An antibody bound at this site on Rpo8, a subunit of the DNA-directed RNA polymerase of Thermoprotei, faces a mixed chemical problem. Aromatic and aliphatic side chains lie among charged residues and exposed backbone groups, so the binder has to cover nonpolar surface without leaving polar atoms short of partners.

Target sequence: MSIKVGPNNVVYEGVVKNVEKSLIPQVLIVTVESPDIKTTFDIHKMLKNFEVNDRVRITISKVRPNFKEGVDLVMKGYIVSKKVGEGIYKLIISLWGFLLIVESKSDAIYNLFDYMDEIYFKVEVI

Starting antibody Fv: VH: EVQLVESGGVLVKPGGSLKLSCAASGFISSFDLESWVRQTPEKRLEWVATINKKGTPPYYTDDVKGRFTVSRDNARNNLFLQMSHLRSEDTGIYYCSRTVFTEPKYFWGRGTTLTVSS VL: DIQMTQSPTSLSVSVGETVTITCRISENVGWRLAWYQQKEGKSPQLLVYAAMILADGVPSRFSGSGSGTQYSLKINSLQSEDFGNYYCQHFLISSWTFGGGTKVEIK

This is the structural model for those sequences.
């Protein structure tokens, strides 16, 4: 599976590997694994529209993406931290208080987004 | 713009029942979550219940499970809280709220006051 | 359950002073912390989310900081419209716990 990097967005596919309870009631922690990319994010239980082993397409975009209302998960947020260590490029994003963490072996995603950029996060089940 | 207006708060005796309403304006997305939050006389804020427009089973704080039911009329864009077996500790100002993740924004109503007393 | 302790419970201050309110949390919540302002007779209004991001329309004299189990809200050069109650919250959606509040009142 390949990553597609544009001037304003990145699109990649992955598999939902884990969904577990967080310390916050009704909030789940989701892990999506892609080649060279691990995506971890909070989601409210009532917003979850996927299950473990589902294939998903993830879009992270500076511009509001098209989406299927009621089907695609879409949230807006900000880059709150950027870190590099041990060959991993890490973005930490707050989606209205939910955390999204993108860890990649490549700097392509990392270099597209700057601290406090506004972004949209979309999850499509494919 | 989203506006939320609560109504129905009154004085009710312990053990009584009451339905609160929240009239909402503006478009609601399937990703928007709507909630009831109450403020006690001691000024503590307590979450009560959460619902969405797409029929996902609502969630309740443990203290109100079995006594309160949250619902929506999607056609009229109204949110309701049906309460039964009211206790004095249910006394407070009840707010409805909406979280809109794509903006993002958090909208609150003005509140309606419920008093549960003999 | 996550416990949240705000301090101080009240402050008496003058316009122009700098105010710091602290929130201690029994568990590490990461950036999952918000601050609210509630003026007398009004509903709560979001000031800060993700511990440090100002909500739209919030003046830059407000700032949030902290990590792990301890967080702070700072009001630089307090204005007359800033008096009221302030609450921390370990998450934005109503499935979370609020702090007990801090009353900021005129000296």
């Amino acid at each position: 599976m390949s990553i597609k990097v544009g001037p304003n967005n990145v699109v990649y596919e992955g598999v939902v590997k884990n969904v577990e309870k967080s310390l916050i009631p009704q909030v789940l922690i989701v892990t999506v694994e892609s080649p060279d990319i691990k995506t971890t994010f909070d989601i409210h239980k009532m917003l979850k529209n996927f299950e473990v082993n589902d294939r998903v397409r993830i879009t992270i975009s500076k511009v509001r993406p098209n989406f299927k209302e009621g089907v695609d998960l879409v949230m807006k947020g900000y880059i709150v931290s950027k870190k590099v260590g041990e060959g991993i490029y890490k973005l930490i994003i707050s989606l209205w208080g939910f955390l999204l963490i993108v860890e990649s072996k490549s700097d392509a995603i990392y270099n597209l987004f700057d601290y406090m950029d506004e972004i949209y996060f979309k999850v499509e089940v494919i | 713009e989203v506006q939320l207006v609560e109504s129905g708060g009154v004085l009710v005796k312990p053990g009584g029942s009451l339905k609160l309403s929240c009239a909402a304006s503006g478009f609601i997305s399937s990703f928007d979550l709507e909630s009831w939050v109450r403020q006690t006389p001691e000024k503590r804020l307590e979450w009560v219940a959460t619902i969405n427009k797409k029929g996902t089973p609502p969630y309740y704080t443990d203290d109100v499970k079995g006594r309160f039911t949250v619902s929506r009329d999607n056609a009229r864009n109204n949110l309701f809280l049906q309460m039964s077996h009211l206790r004095s500790e249910d006394t407070g100002i009840y707010y409805c709220s909406r979280t809109v993740f794509t903006e993002p924004k958090y909208f609150w109503g003005r509140g309606t006051t419920l008093t549960v007393s003999s | 359950d996550i416990q949240m302790t705000q301090s101080p419970t009240s402050l008496s201050v003058s316009v122009g002073e700098t105010v710091t309110i602290t929130c201690r949390i029994s568990e590490n919540v990461g950036w999952r912390l918000a601050w609210y302002q509630q003026k007398e007779g009004k509903s709560p209004q979001l000031l800060v989310y993700a511990a440090m991001i100002l909500a739209d329309g919030v003046p830059s004299r407000f700032s949030g900081s902290g990590s792990g189990t301890q967080y702070s809200l700072k009001i630089n050069s307090l204005q007359s419209e800033d008096f009221g109650n302030y609450y921390c919250q370990h998450f934005l959606i109503s499935s979370w716990t609020f702090g007990g509040g801090t009353k900021v009142e005129i000296k």

Nothing here is measured in a laboratory: the structures are predicted, and every effect is judged from the computed interface. Binder residues carry the prefix H: (heavy chain) or L: (light chain) and are numbered sequentially along each chain, not by an antibody scheme. Unprefixed residues belong to the target. Each mutant is built on and compared with the baseline, the best design up to that point.

## Mutant 1

The changes are H:P58T/H:P104V/L:Y49N. H:P58 grazes M46, H:P104 in CDR-H3 rests against K76 and W96, and the framework residue L:Y49 contacts Y78 and W96. When this set is modeled, the complex is strongly destabilized. No reliable binding arrangement emerges, so there are no new contacts to inspect. Loss of the tyrosine ring beside W96 is a plausible cause, although replacing the prolines could also disturb their loops.

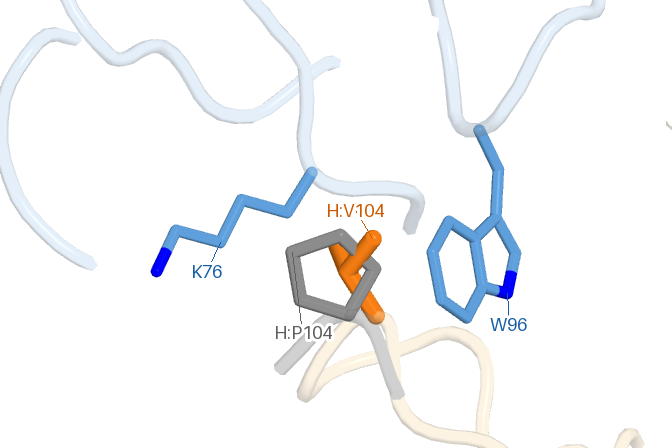
H:P104V near target K76 and W96, with the old side chain gray, the new one orange and target residues blue, as in all close-ups. The close-ups each come from a single predicted structure, whose polar contacts are dashed; the description keeps to bonds found in a majority of the models.

## Mutant 2

In H:L33M/H:T99W/L:F91L, H:L33 starts against H44 and L47, H:T99 against W96, and L:F91 against I24, V27, G97 and F98. Following these changes, predicted binding is greatly reduced. The model again cannot place the antibody with confidence. Tryptophan may be too large for the threonine's space, or leucine may cover the nonpolar patch less well than phenylalanine.

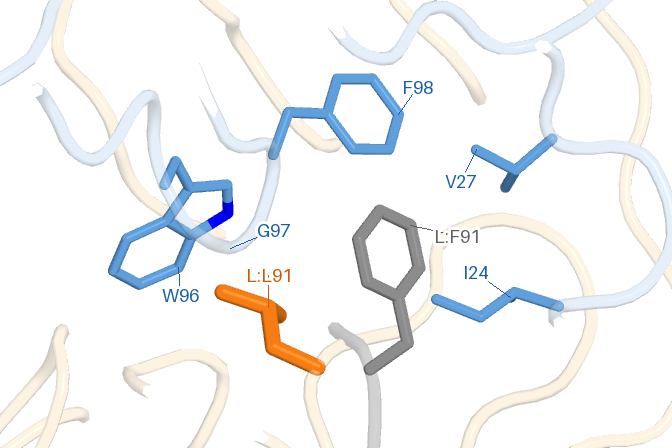
L:F91L with target I24, V27, W96, G97 and F98.

## Mutant 3

H:F31K/L:A50Q replaces a CDR-H1 phenylalanine lying on D72 and L73 and a CDR-L2 alanine that just reaches S94. The probable effect on binding is a severe impairment. With no trustworthy model of the complex, the cause is open: glutamine may crowd the alanine's position, or lysine may fit poorly beside L73.

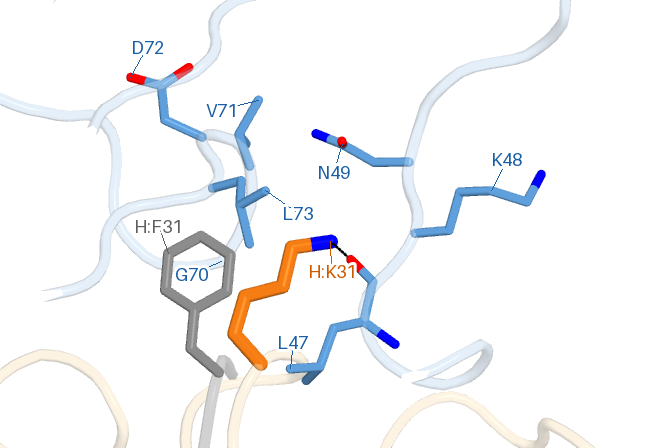
H:F31K beside target L47 to N49 and G70 to L73.

## Mutant 4

H:T102I/H:Y106E alters CDR-H3, where H:T102 touches V74 and H:Y106 touches W96. This variant is predicted to bind better and becomes the baseline. H:I102 keeps V74 and extends to R64, F67 and Y120, while H:E106 still meets W96. Exchanging a hydroxyl for a longer hydrocarbon branch probably fills this largely nonpolar recess better, though the two changes are not tested separately.

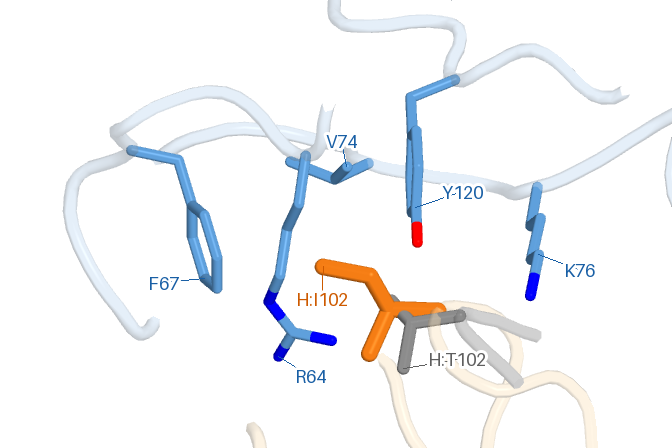
H:T102I among target R64, F67, V74, K76 and Y120.

## Mutant 5

The next set is H:F27I/H:Y59H/L:F91R. H:F27 lies against E69, H:Y59 against Q26, and L:F91 on the patch of I24, V27, G97 and F98. In the model, these changes sharply destabilize the complex. H:H59 adds a hydrogen bond to Q26, but H:I27 makes no persistent contact and H:T99 loses W96. L:R91 touches only W96 and G97. A charged group is a poor substitute for a ring on nonpolar surface, which may account for much of the loss.

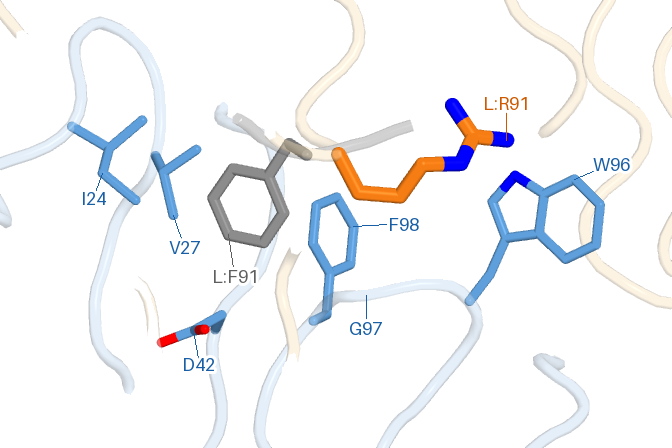
L:F91R with target I24, V27, D42, W96, G97 and F98.

## Mutant 6

H:Y59E/H:E106K changes a CDR-H2 tyrosine next to Q26 and the glutamate next to W96. Following this pair, predicted binding is essentially unaltered, and the baseline stays. H:E59 contacts Q26 and M46 and forms a salt bridge with K45, H:K106 remains on W96, and L:F91 loses G97. The ion pair may barely repay the cost of shedding water. Unless the effects cancel, H:106 seems indifferent to the sign of its charge.

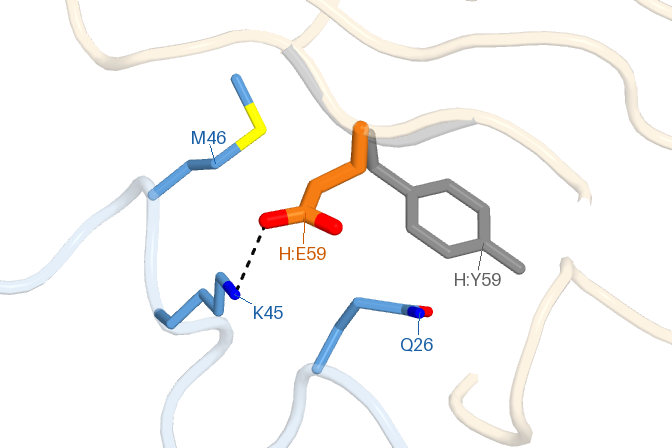
H:Y59E near target Q26, K45 and M46.

## Mutant 7

H:F31T/H:L33V/L:W96V shrinks three side chains. In the current baseline, H:F31 spans L47, N49 and G70 to L73, H:L33 covers H44, M46 and L47, and L:W96 touches P25. The expected result is a large impairment of binding. H:T31 only brushes L47 and D72, H:V33 only brushes M46 and L47, and L:V96 has no stable partner. L:R32 gains some contact with D42, but the shorter side chains probably leave too much surface uncovered.

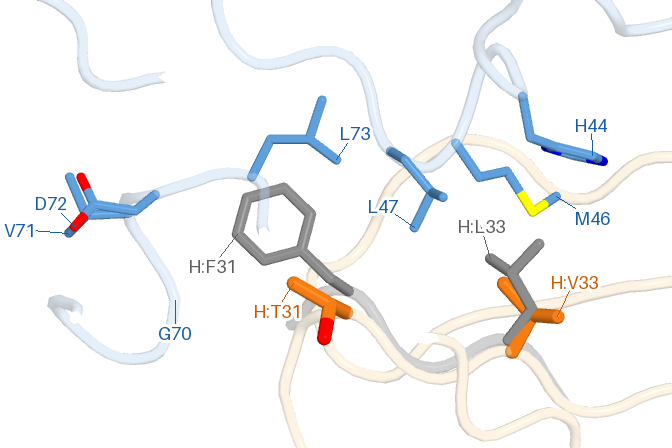
H:F31T/H:L33V with target H44, M46, L47 and G70 to L73.

## Mutant 8

H:F31R alone replaces the ring that lies along L47, N49 and G70 to L73. The variant shows neither gain nor loss in predicted binding and is not retained. H:R31 turns to F67 and forms a salt bridge with E69, apparently an even trade for the ring's contacts. A positive charge is thus tolerated here, which shifts suspicion in mutant 3 toward L:A50Q, although lysine need not behave like arginine.

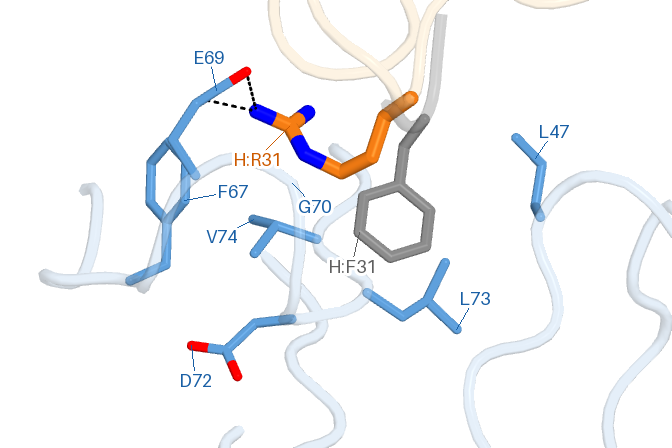
H:F31R with target L47, F67, E69, G70 and D72 to V74.

## Mutant 9

H:F31N puts a small amide in place of the same ring, again starting from its contacts with L47, N49 and G70 to L73. When this change is modeled, the complex is stabilized, and the mutant becomes the baseline. H:N31 keeps L73 and hydrogen bonds to the backbone of D72. The gain belongs to this change alone. Satisfying an exposed backbone group appears to be worth more here than the broad coverage of phenylalanine or the ion pair of arginine.

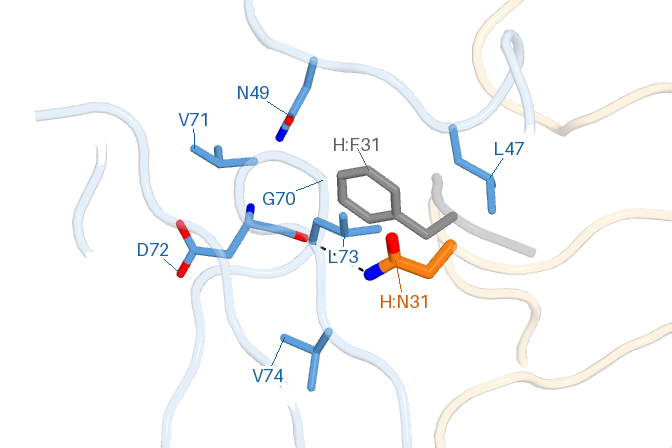
H:F31N beside target L47, N49 and G70 to V74.

## Mutant 10

In H:T99I/H:P104G/L:R32L, H:T99 initially touches W96, H:P104 touches K76 and W96, and L:R32 in CDR-L1 contacts L99 and forms a salt bridge with D42. Following these changes, predicted binding is enhanced, and all three are carried forward.

H:I99 stays on W96, H:G104 makes only marginal contact, and L:L32 gives up the salt bridge to settle on G97 and F98. Elsewhere, H:S30 gains a hydrogen bond to E69, H:K54 gains one to the M46 backbone, and L:W31 reaches G97. Aliphatic side chains probably suit the W96 to F98 surface, and glycine may let CDR-H3 adjust, but the contributions cannot be separated.

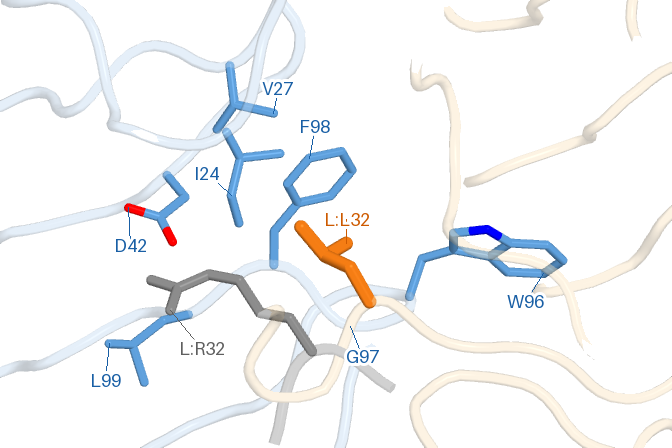
L:R32L with target I24, V27, D42 and W96 to L99.

## Mutant 11

H:K54R/H:I102V/L:A50V affects the lysine bonded to the M46 backbone, the isoleucine among R64, F67, V74 and Y120, and the alanine skimming S94, W96 and G97. The prediction is a severe impairment of binding.

H:R54 loses the hydrogen bond and makes only glancing contacts, H:V102 no longer reaches R64, and L:V50 presses on S94 and W96. L:I53 gains M116, but H:S30 loses its bond to E69 and L:W31 loses target I92 and G97. As may be true of glutamine in mutant 3, extra bulk at L:50 could displace its neighbors, though either heavy-chain change could also be responsible.

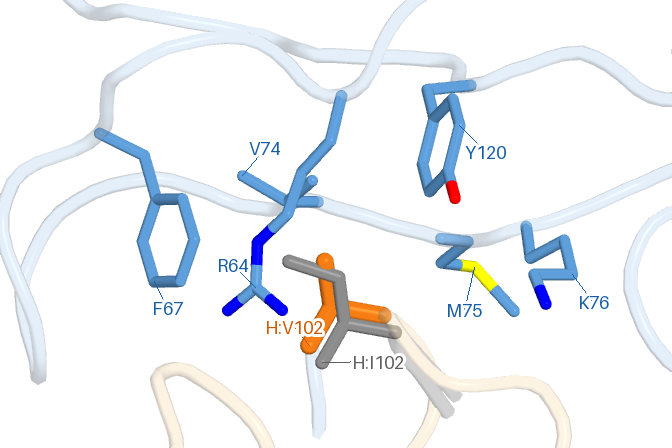
H:I102V among target R64, F67, V74 to K76 and Y120.

## Mutant 12

H:F27Y/H:L33Y/H:T50Y introduces tyrosines where H:F27 meets E69, H:L33 covers H44, M46 and L47, and H:T50 lies at the edge of M46. The variant is predicted to bind far worse and is dropped. Locally the contacts look favorable: H:Y27 hydrogen bonds to E69, H:Y33 hydrogen bonds to H44, and H:Y50 lies on M46. However, the bonds from H:S30 to E69 and H:K54 to M46 disappear, as does the contact of L:W31 with V80. The added rings near M46 may force the antibody to shift.

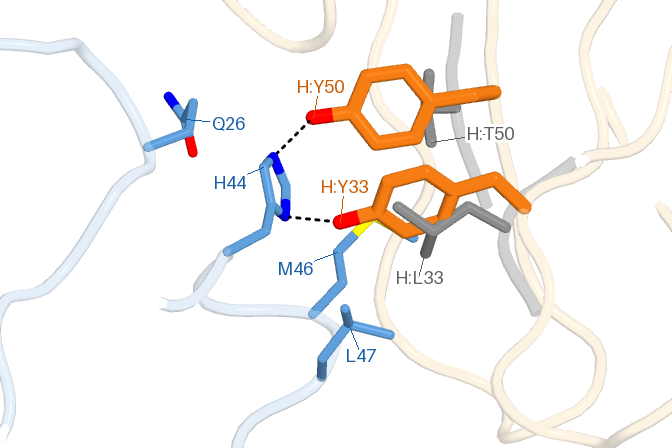
H:L33Y/H:T50Y with target Q26, H44, M46 and L47.

## Mutant 13

L:W31L/L:L92P/L:I93L is confined to the light chain. L:W31 spreads over target V80, I92, S94, G97 and L99, while in CDR-L3, L:L92 touches H44 and L:I93 touches P25. When this set is modeled, the complex is stabilized, giving a new baseline.

L:L31 retains only G97 and L99, and L:L93 has no lasting contact. L:P92, however, nestles against Q26, V27, H44 and F98, and H:Y59 gains a hydrogen bond to H44. The compact, rigid proline may seat CDR-L3 more closely, although its role is not isolated.

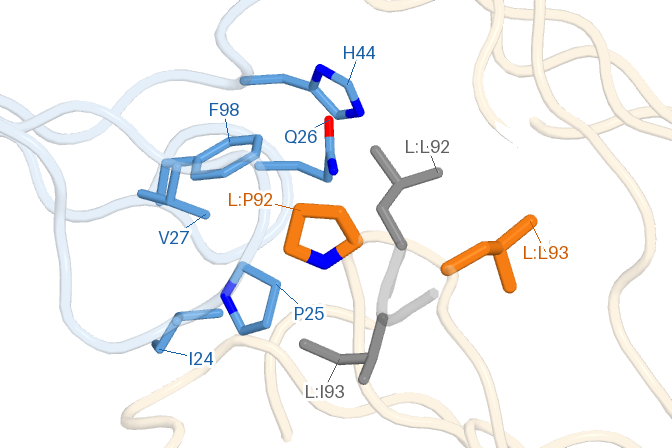
L:L92P/L:I93L with target I24 to V27, H44 and F98.

## Mutant 14

H:N31T/H:N52D replaces two asparagines. H:N31 touches L73 and hydrogen bonds to the D72 backbone, and H:N52 both touches M46 and bonds to its backbone. Following this pair, predicted binding is reduced, and the baseline stands.

H:T31 and H:D52 keep their neighbors but lose those bonds. H:S30 gains a bond to the G70 backbone, H:Y59 moves from H44 to K45, and L:P92 loses F98. The amides probably matter as donors: threonine is shorter, and ionized aspartate cannot donate a hydrogen bond to a carbonyl.

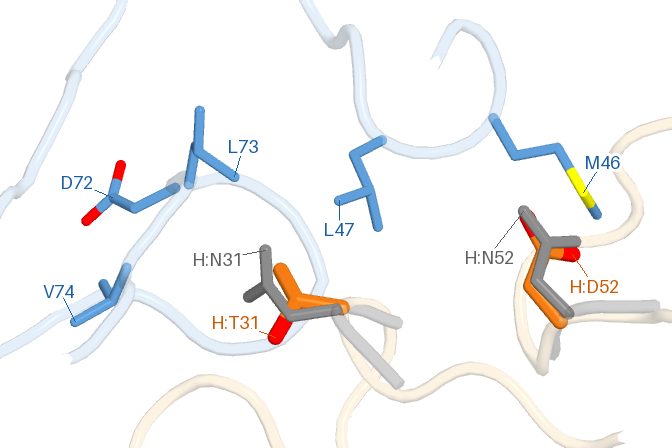
H:N31T/H:N52D with target M46, L47 and D72 to V74.

## The resulting design

The best design overall is mutant 13, which accumulates H:F31N/H:T99I/H:T102I/H:P104G/H:Y106E and L:W31L/L:R32L/L:L92P/L:I93L. It is predicted to bind far better than the starting Fv, and its interface is modeled with confidence.

Final sequence: VH: EVQLVESGGVLVKPGGSLKLSCAASGFISSNDLESWVRQTPEKRLEWVATINKKGTPPYYTDDVKGRFTVSRDNARNNLFLQMSHLRSEDTGIYYCSRIVFIEGKEFWGRGTTLTVSS VL: DIQMTQSPTSLSVSVGETVTITCRISENVGLLLAWYQQKEGKSPQLLVYAAMILADGVPSRFSGSGSGTQYSLKINSLQSEDFGNYYCQHFPLSSWTFGGGTKVEIK

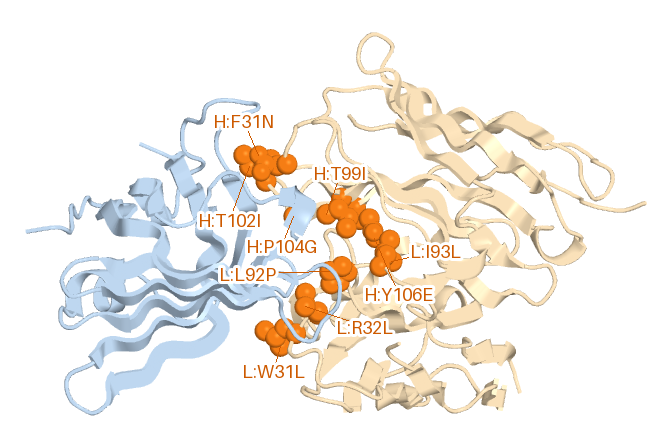
The final complex, with the target pale blue, the binder pale orange and side chains that differ from the start shown as orange spheres.

## What the site favors

The predictions favor nonpolar cover over W96 to L99 and the adjacent I24 and V27. Aromatic rings at H:F101, L:Y49 and L:F91 surround W96, supported by H:I99 and L:L46, with L:L31, L:L32 and the compact L:P92 alongside. Isoleucine at H:102 suits the recess formed by R64, F67, V74 and Y120, and leucine at H:33 suits H44, M46 and L47.

Around these patches, the models favor well-placed hydrogen bonds to the target backbone: H:N31 to D72, H:N52 and H:K54 to M46, and the CDR-H3 main chain to K76. H:S29, H:S30 and H:K53 engage E69, and H:E103 pairs with R64. Of the retained changes, only H:F31N is shown to improve the prediction by itself.

The predictions argue against enlarging L:A50, crowding M46 with tyrosines, shortening H:L33, replacing the rings at L:49 and L:91, or removing the amides at H:31 and H:52, though each warning rests on combined changes. Salt bridges alone are a poor guide: new ones to K45 and E69 bring no net predicted gain, and the one to D42 is lost in a mutant that is predicted to bind better.